Engineer: The target is a PIN domain-containing protein from Flavobacteriaceae. Its site is mostly helical, with a short stretch of strand, and the binder is a 92-residue minibinder.

Target sequence: MKASDIERLIFSPFHTSKILHYFLSGAKSVNSKCIKTELVYLLLPFIYNNPIQSKLKNLNTNSKFNAFIVNTDFDIFISSLNQRINDYRKTTNTAIIILANEIDLDINEFLIPNTEIHYKEEKDNYLKPIYKAAYNLGVILGKEQYLSVFKKLRITEI

Starting binder: SEEEKKELKKWMKEMIDLGLKYQDKVNEVTKGKSLSEALKIQLKYSKEFLKPAYELYDILNSDKDPEKNFKKVKKLFEKLKSALNKFIKKYQ

The predicted pose of the binder on its target:
């Protein structure tokens, strides 16, 4: 475990936990079961990729995941995705734990928040686009069956 | 004061070392479990130390002067250290 992983556990849990909350809120807005817990591990690899984040913050809420993939050159991203999921795993786990201590969060097959938030209320011009991107990712993934997403992204393990 | 700044740096180093030991023990305890079961275990054991860690994070990343709040910061570090050591020893 790297020293940077410990710093993220101790010193940046607000930011990552907040990004997660917007993601889950987006998924819950289109699916009462919110999202399969394994799909949560795509959040940080997607959000911390600048080209993908840019497309997510401009996403039409009616968009489907397949259309998003086709209109984006994902070849290089997908080739490294399994490694990036693994690199961010501990950070994602920390975000889930922090959020579960702040709200009532159902942690089973599906990850379901009792409280939903929306990025329209965020006033920080730097943070709002990031929160919007996370929310929109939640919307497009919340519409999908998890096995279909894993196949399209060539995910082998979570 | 400079002495208080040095003490804070010492506590940060001790917390990094304990954090690494905590993570190793969590990995050991959750080995072979499903994703949701592993998360529930981590959530259970995090409840004692996350609140003091949270308050520490807020002080250290705000405009608040940690030296002005030195007594409170010291109490939070001692609570956090105690909780992490208790968990680590419980699962030796």
């Amino acid at each position: 475990m790297k020293a940077s992983d410990i710093e993220r556990l101790i010193f940046s849990p607000f930011h990552t936990s907040k990004i997660l909350h917007y993601f889950l809120s987006g998924a819950k807005s289109v699916n009462s079961k919110c999202i399969k817990t394994e799909l949560v591990y795509l959040l940080l690899p997607f959000i911390y990729n600048n080209p993908i984040q840019s497309k997510l913050k401009n996403l039409n809420t009616n968009s489907k995941f397949n259309a998003f993939i086709v209109n984006t050159d994902f070849d290089i991203f997908i080739s490294s995705l399994n490694q990036r999921i693994n690199d961010y795993r501990k950070t994602t786990n920390t975000a889930i734990i922090i959020l579960a201590n702040e709200i009532d969060l159902d942690i089973n097959e599906f990850l379901i928040p009792n409280t939903e938030i929306h990025y329209k209320e965020e006033k920080d011009n730097y943070l709002k686009p990031i929160y919007k991107a996370a929310y929109n990712l939640g919307v497009i993934l919340g519409k999908e069956q998890y096995l279909s997403v894993f196949k399209k992204l060539r995910i082998t393990e979570i | 004061s400079e002495e208080e700044k040095k003490e804070l740096k010492k506590w940060m180093k001790e917390m990094i070392d304990l954090g690494l030991k905590y993570q190793d023990k969590v990995n050991e305890v959750t080995k072979g479990k499903s994703l949701s079961e592993a998360l529930k275990i981590q959530l259970k054991y995090s409840k004692e130390f996350l609140k003091p860690a949270y308050e520490l994070y807020d002080i250290l990343n705000s405009d608040k002067d940690p030296e002005k709040n030195f007594k409170k910061v010291k109490k939070l570090f001692e609570k956090l250290k105690s909780a992490l050591n208790k968990f680590i020893k419980k699962y030796q």

Analyst: Every verdict on binding here is a prediction from a modelled interface, so structures and outcomes alike are computed, not measured.

Engineer: Each trial builds on the best design so far and is compared with it. The first is L50V, in binder helix 4, where leucine rests against target I98 and N101. Is it beneficial, detrimental or neutral?

Analyst: Beneficial, by prediction, and it is kept. Valine holds on to N101 but no longer reaches I98, which suggests that a shorter side chain fits more comfortably here.

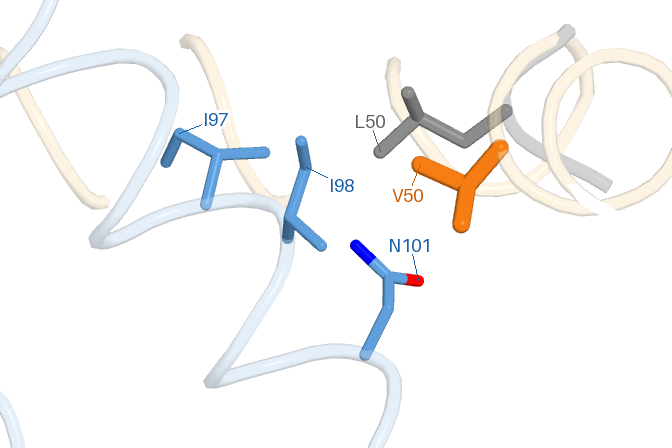
L50V beside target I97, I98 and N101, with the old side chain gray, the new one orange and target residues blue. Each close-up shows one of several predicted models, with close polar atoms joined by dashes; the discussion ignores those that don't recur across predictions.

Engineer: A53, in the same helix, only grazes target I10 and F14. How does binding shift, if at all, with A53L?

Analyst: Predicted binding hardly shifts, so alanine stays. Leucine does settle against the F14 ring, but the added nonpolar contact brings no clear benefit.

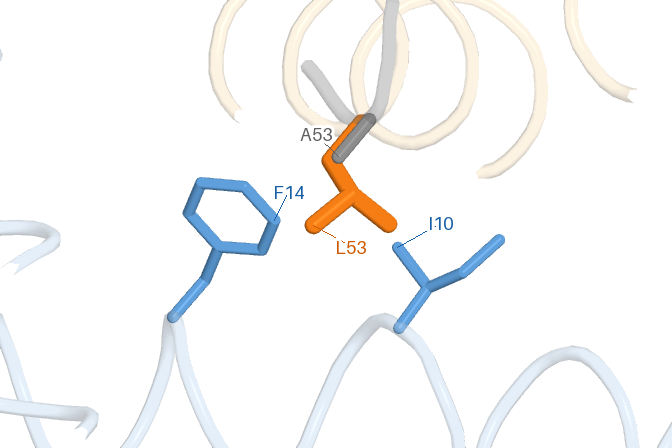
A53L with target I10 and F14.

Engineer: K13, in binder helix 2, has no lasting contact with the target. Does binding get worse or better with K13Q?

Analyst: Most likely neither, according to the prediction, and the change is dropped. Glutamine finds no steady partner either, which may be why losing the charge matters little.

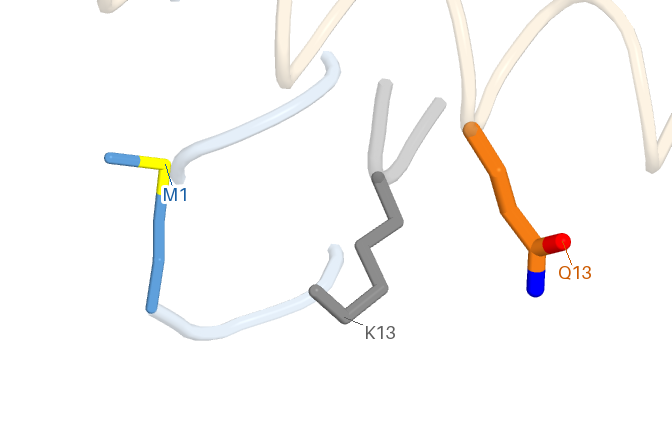
K13Q with target M1.

Engineer: Y57, in binder helix 4, lies against target F11 and F14. Is Y57K expected to increase affinity?

Analyst: No; little change is expected, and tyrosine stays. Lysine touches both phenylalanines, so its long carbon chain may stand in for the ring.

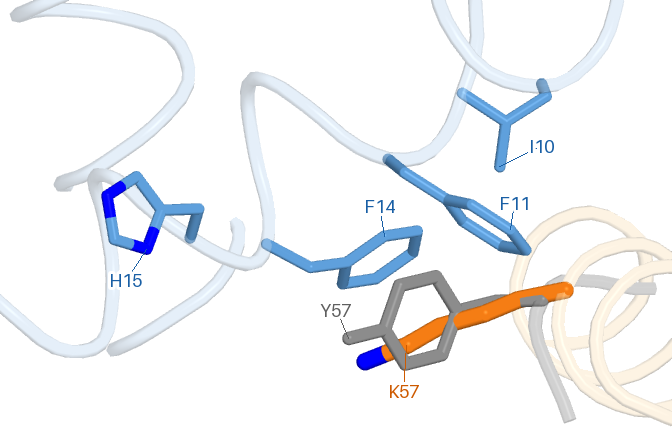
Y57K with target I10, F11, F14 and H15.

Engineer: In binder helix 3, L39 sits against target N93, I96 and I107, while K40 hydrogen-bonds to N108 and the I107 backbone. Rate L39H with K40A as positive, negative or null for affinity.

Analyst: Strongly negative in the prediction, and both are discarded. The variant cannot be placed reliably on the target, so its contacts are unknown. A polar ring may suit the two isoleucines poorly, and alanine cannot make lysine's side-chain bonds, but the effects aren't separated.

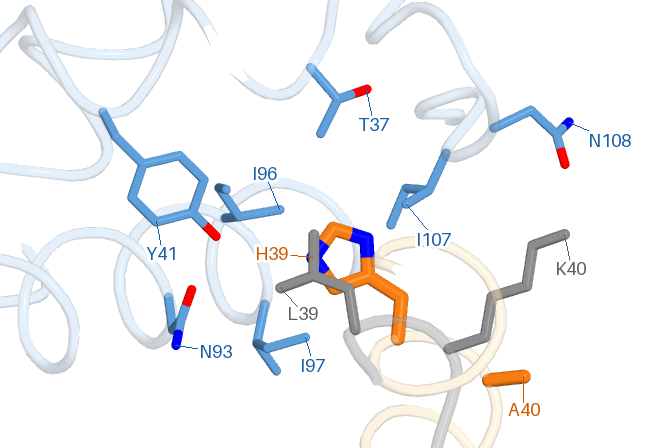
L39H and K40A laid onto the earlier design's pose, with target N93, I96, I107 and N108.

Engineer: M12, in binder helix 2, contacts target M1, I6 and L9. Which label fits M12W: beneficial, detrimental or neutral?

Analyst: Neutral, as modelled, so methionine remains. Tryptophan meets target F11 instead, while binder L39 gains contact with I97 and binder L56 with F11. The gains and losses may simply cancel.

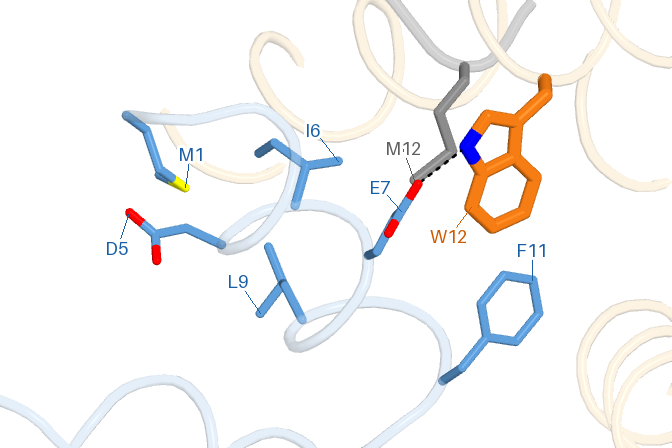
M12W with target M1, I6, L9 and F11.

Engineer: S36, in binder helix 3, touches I107 and N108 on the target's strand. Does S36V shift binding?

Analyst: It shifts predicted binding upward and is carried forward. Valine rests on N108 alone, and elsewhere binder L56 picks up target F11. Valine's extra nonpolar surface may cover the strand better, though the contacts don't establish that.

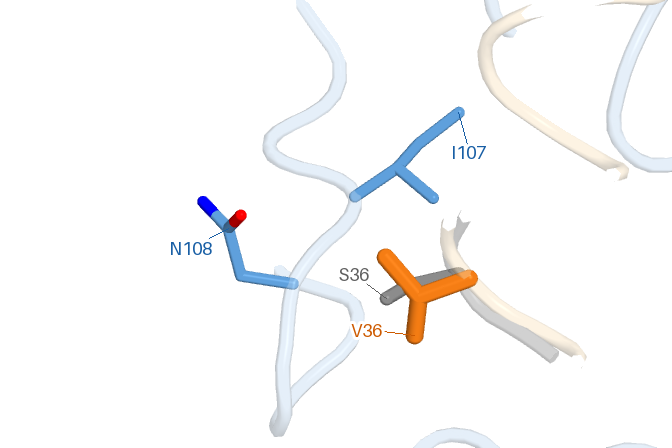
S36V with target I107 and N108.

Engineer: K9, in a binder loop, brushes target M1, and Q23, in helix 2, leans on target K90. Is binding worse or better with K9P and Q23E together?

Analyst: Better, the prediction says, and both are kept. Glutamate forms a salt bridge with K90, while proline has no steady target contact, and binder L56 and L60 lose touch with target F11. The charge pair is a plausible reason, but proline could also stiffen the loop, so neither gets sole credit.

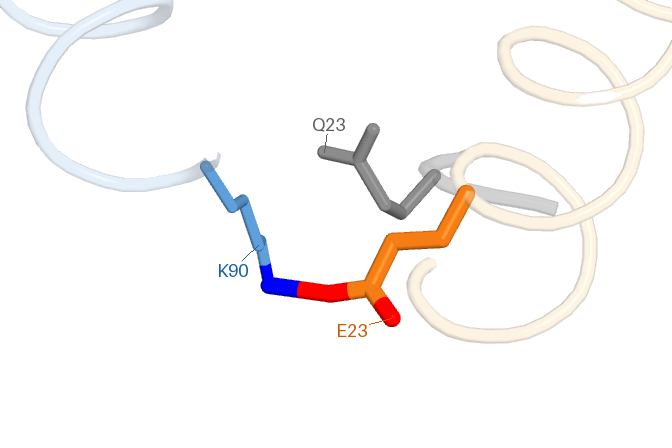
Q23E with target K90.

Engineer: Binder K40 at this stage hydrogen-bonds only to target N108. Should K40E raise affinity?

Analyst: No; it is expected to stay about level, and lysine remains. Glutamate loses that bond and just skims target I107. Apparently neither the bond nor the positive charge is essential.

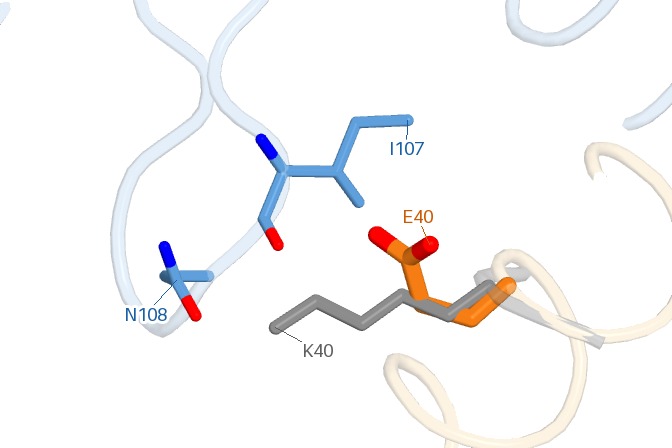
K40E with target I107 and N108.

Engineer: N61, in binder helix 4, makes no consistent target contact. Is N61Q positive, negative or null for affinity?

Analyst: Null, by prediction, and it isn't kept. The longer amide still has no steady partner, so the interface probably sees little difference.

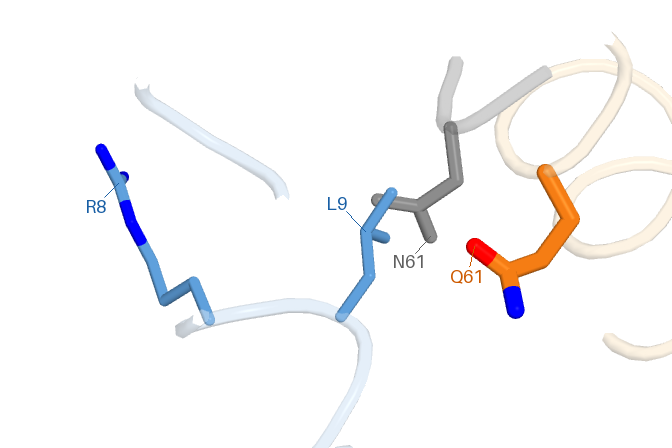
N61Q with target R8 and L9.

Engineer: Y54, also in helix 4, currently rests on target F14. Choose a label for Y54W: beneficial, detrimental or neutral.

Analyst: Neutral is the computed verdict, so the best design so far is unchanged. Tryptophan meets the same F14, and a larger ring seems to add nothing useful.

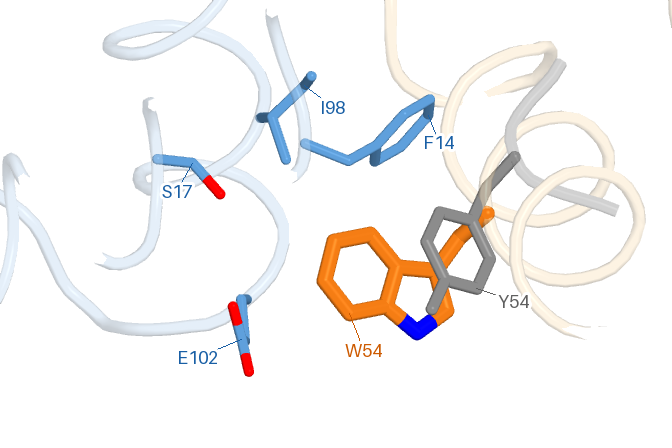
Y54W with target F14, S17, I98 and E102.

Engineer: K47, in a binder loop, just reaches target N101, and binder A53 grazes target F14. How does binding shift with K47R plus A53L?

Analyst: It shows no real shift in the prediction, and neither is kept. Arginine stays at the fringe of N101, while leucine again lies against F14. As before, that closer contact seems to bring little.

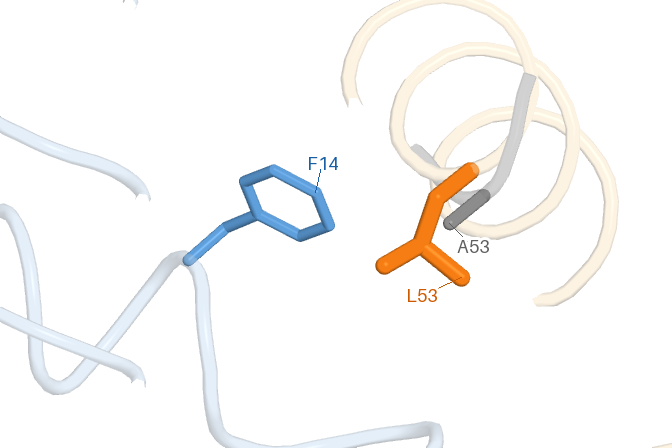
A53L with target F14.

Engineer: In binder helix 3, L39 nestles against target N93, I96 and I107, and S46 hydrogen-bonds to target N101. Do L39V and S46N together make binding worse or better?

Analyst: Far worse, as predicted, and both are dropped. No dependable bound arrangement emerges. Valine may be too short to fill leucine's place, or asparagine too bulky for serine's bond. Both pairs that replace L39 fare very badly, which casts suspicion on that position without isolating it.

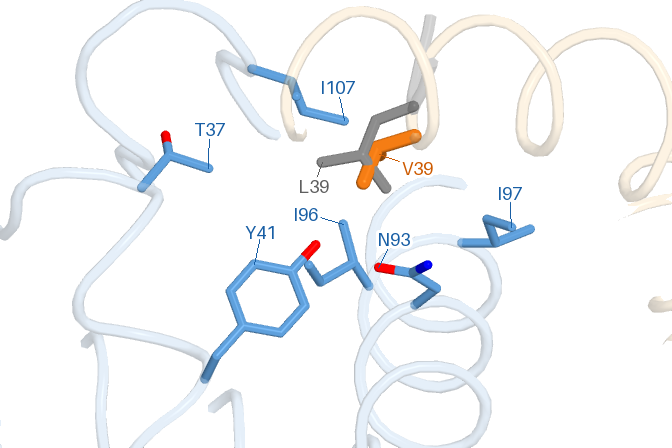
L39V with target T37, Y41, N93, I96, I97 and I107.

Engineer: L35, in the same binder helix, fits against target T37, E38 and Y41. Is L35F expected to increase affinity?

Analyst: No; a decrease is expected, so leucine stays. Phenylalanine keeps those neighbours, but binder L39 trades target I107 for I97. The bigger ring may nudge the helix away from the strand.

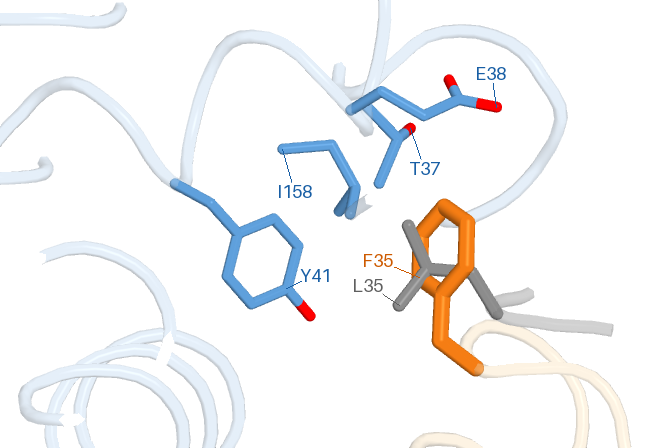
L35F with target T37, E38, Y41 and I158.

Engineer: Back to binder Y54, which lies on target F14. Rate Y54T as positive, negative or null.

Analyst: Positive for predicted affinity, and it joins the best design so far. Threonine still contacts F14. With tryptophan neutral and threonine better, the position evidently needs no ring, and a compact side chain may fit more easily.

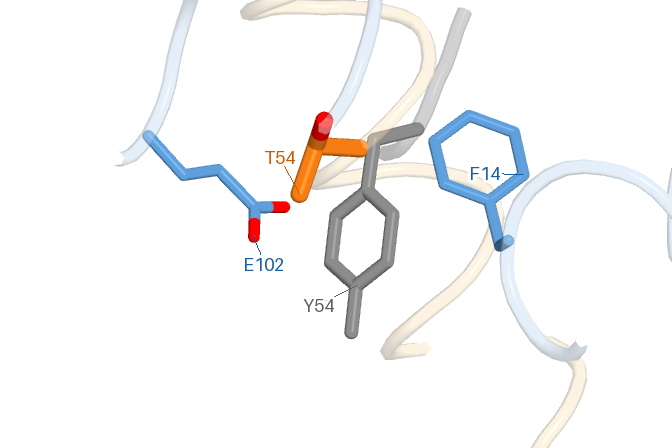
Y54T with target F14 and E102.

Engineer: L76, in binder helix 5, has no stable contact with the target. Is L76A beneficial, detrimental or neutral?

Analyst: Beneficial in the prediction, and it is kept. Alanine doesn't engage the target either. Binder I16 gains target D5, while binder K5 loses target M1 and binder L8 loses target I6. The effect is presumably indirect, and these contacts don't explain it.

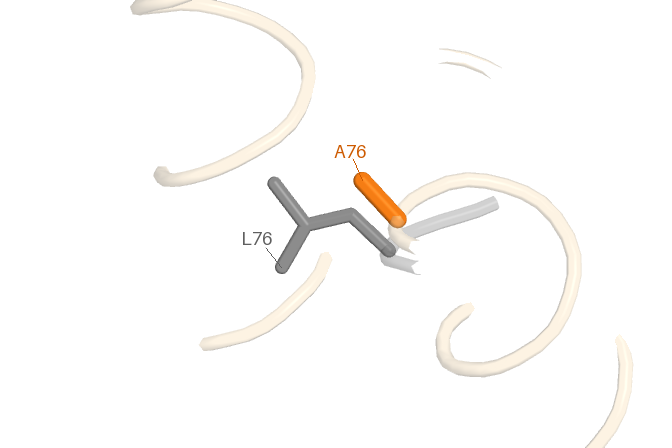
L76A, with no target residue near enough to be drawn.

Engineer: Binder K40 hydrogen-bonds to target N108, and binder A53 now sits against target F14. How does binding shift with K40R plus A53L?

Analyst: It shifts upward, as modelled, and both are kept. Arginine bonds to N108 and the I107 backbone, and leucine stays on F14. Binder L60 gains target I10, while binder L20 and E23 lose target L9. Arginine's reach and multiple hydrogen-bond donors may help, given that A53L made no clear difference earlier. But neighbouring position 54 has since changed, so leucine could contribute too.

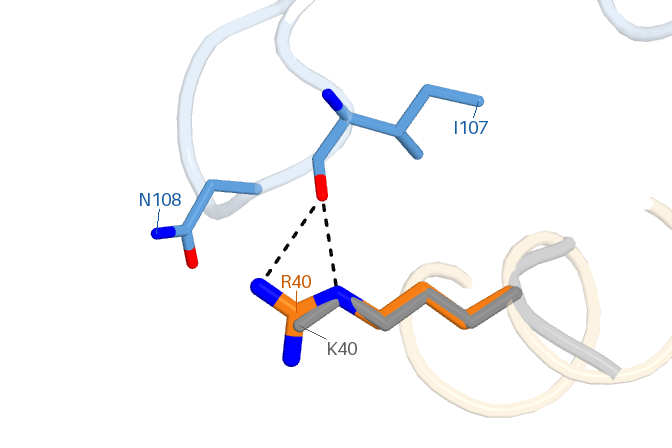
K40R with target I107 and N108.

Engineer: Which design comes out best overall?

Analyst: The one carrying K9P, Q23E, S36V, K40R, L50V, A53L, Y54T and L76A. It is predicted to be far better than the starting binder, and its interface is modelled with confidence.

Final binder: SEEEKKELPKWMKEMIDLGLKYEDKVNEVTKGKSLVEALRIQLKYSKEFVKPLTELYDILNSDKDPEKNFKKVKKAFEKLKSALNKFIKKYQ

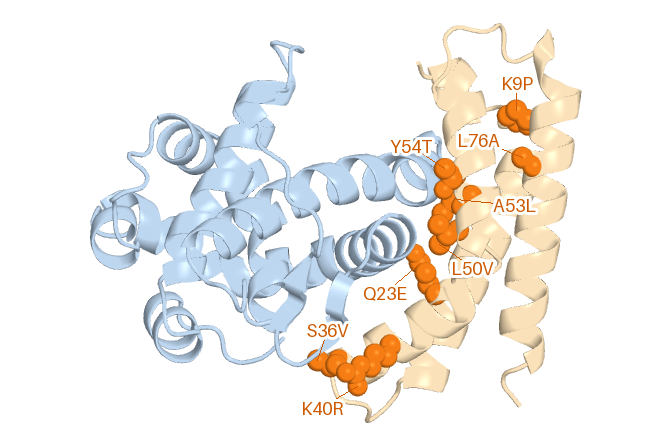
The final complex, with the target pale blue, the binder pale orange and side chains that differ from the start shown as orange spheres.

Engineer: What does this target want from a binder?

Analyst: The predictions favor a largely nonpolar face with a few well-placed polar groups. On binder helix 3, that means leucine at 35 against target T37, E38 and Y41, leucine at 39 against N93, I96 and I107, and L43 against I97 and A100. Along the target's strand, they favor valine at 36, and the best design has a hydrogen-bonding arginine at 40, although glutamate is tolerated there. Target N101 is met by a small polar side chain, binder S46, and a compact nonpolar one, V50.

On helix 4, binder L53, T54, Y57 and L60 cover the target's I10, F11 and F14. This patch doesn't appear to demand aromatic partners, since threonine is favored at 54 and lysine is tolerated at 57. On helix 2, binder M12, M15 and I16 gather around target I6, and glutamate at 23 pairs with target R8 and K90.

The predictions argue against a bulky ring at 35 and, most strongly, against replacing L39 together with a hydrogen-bonding residue at 40 or 46. Tryptophan at 12 or 54 offers no expected gain, so choose side chains for fit before size.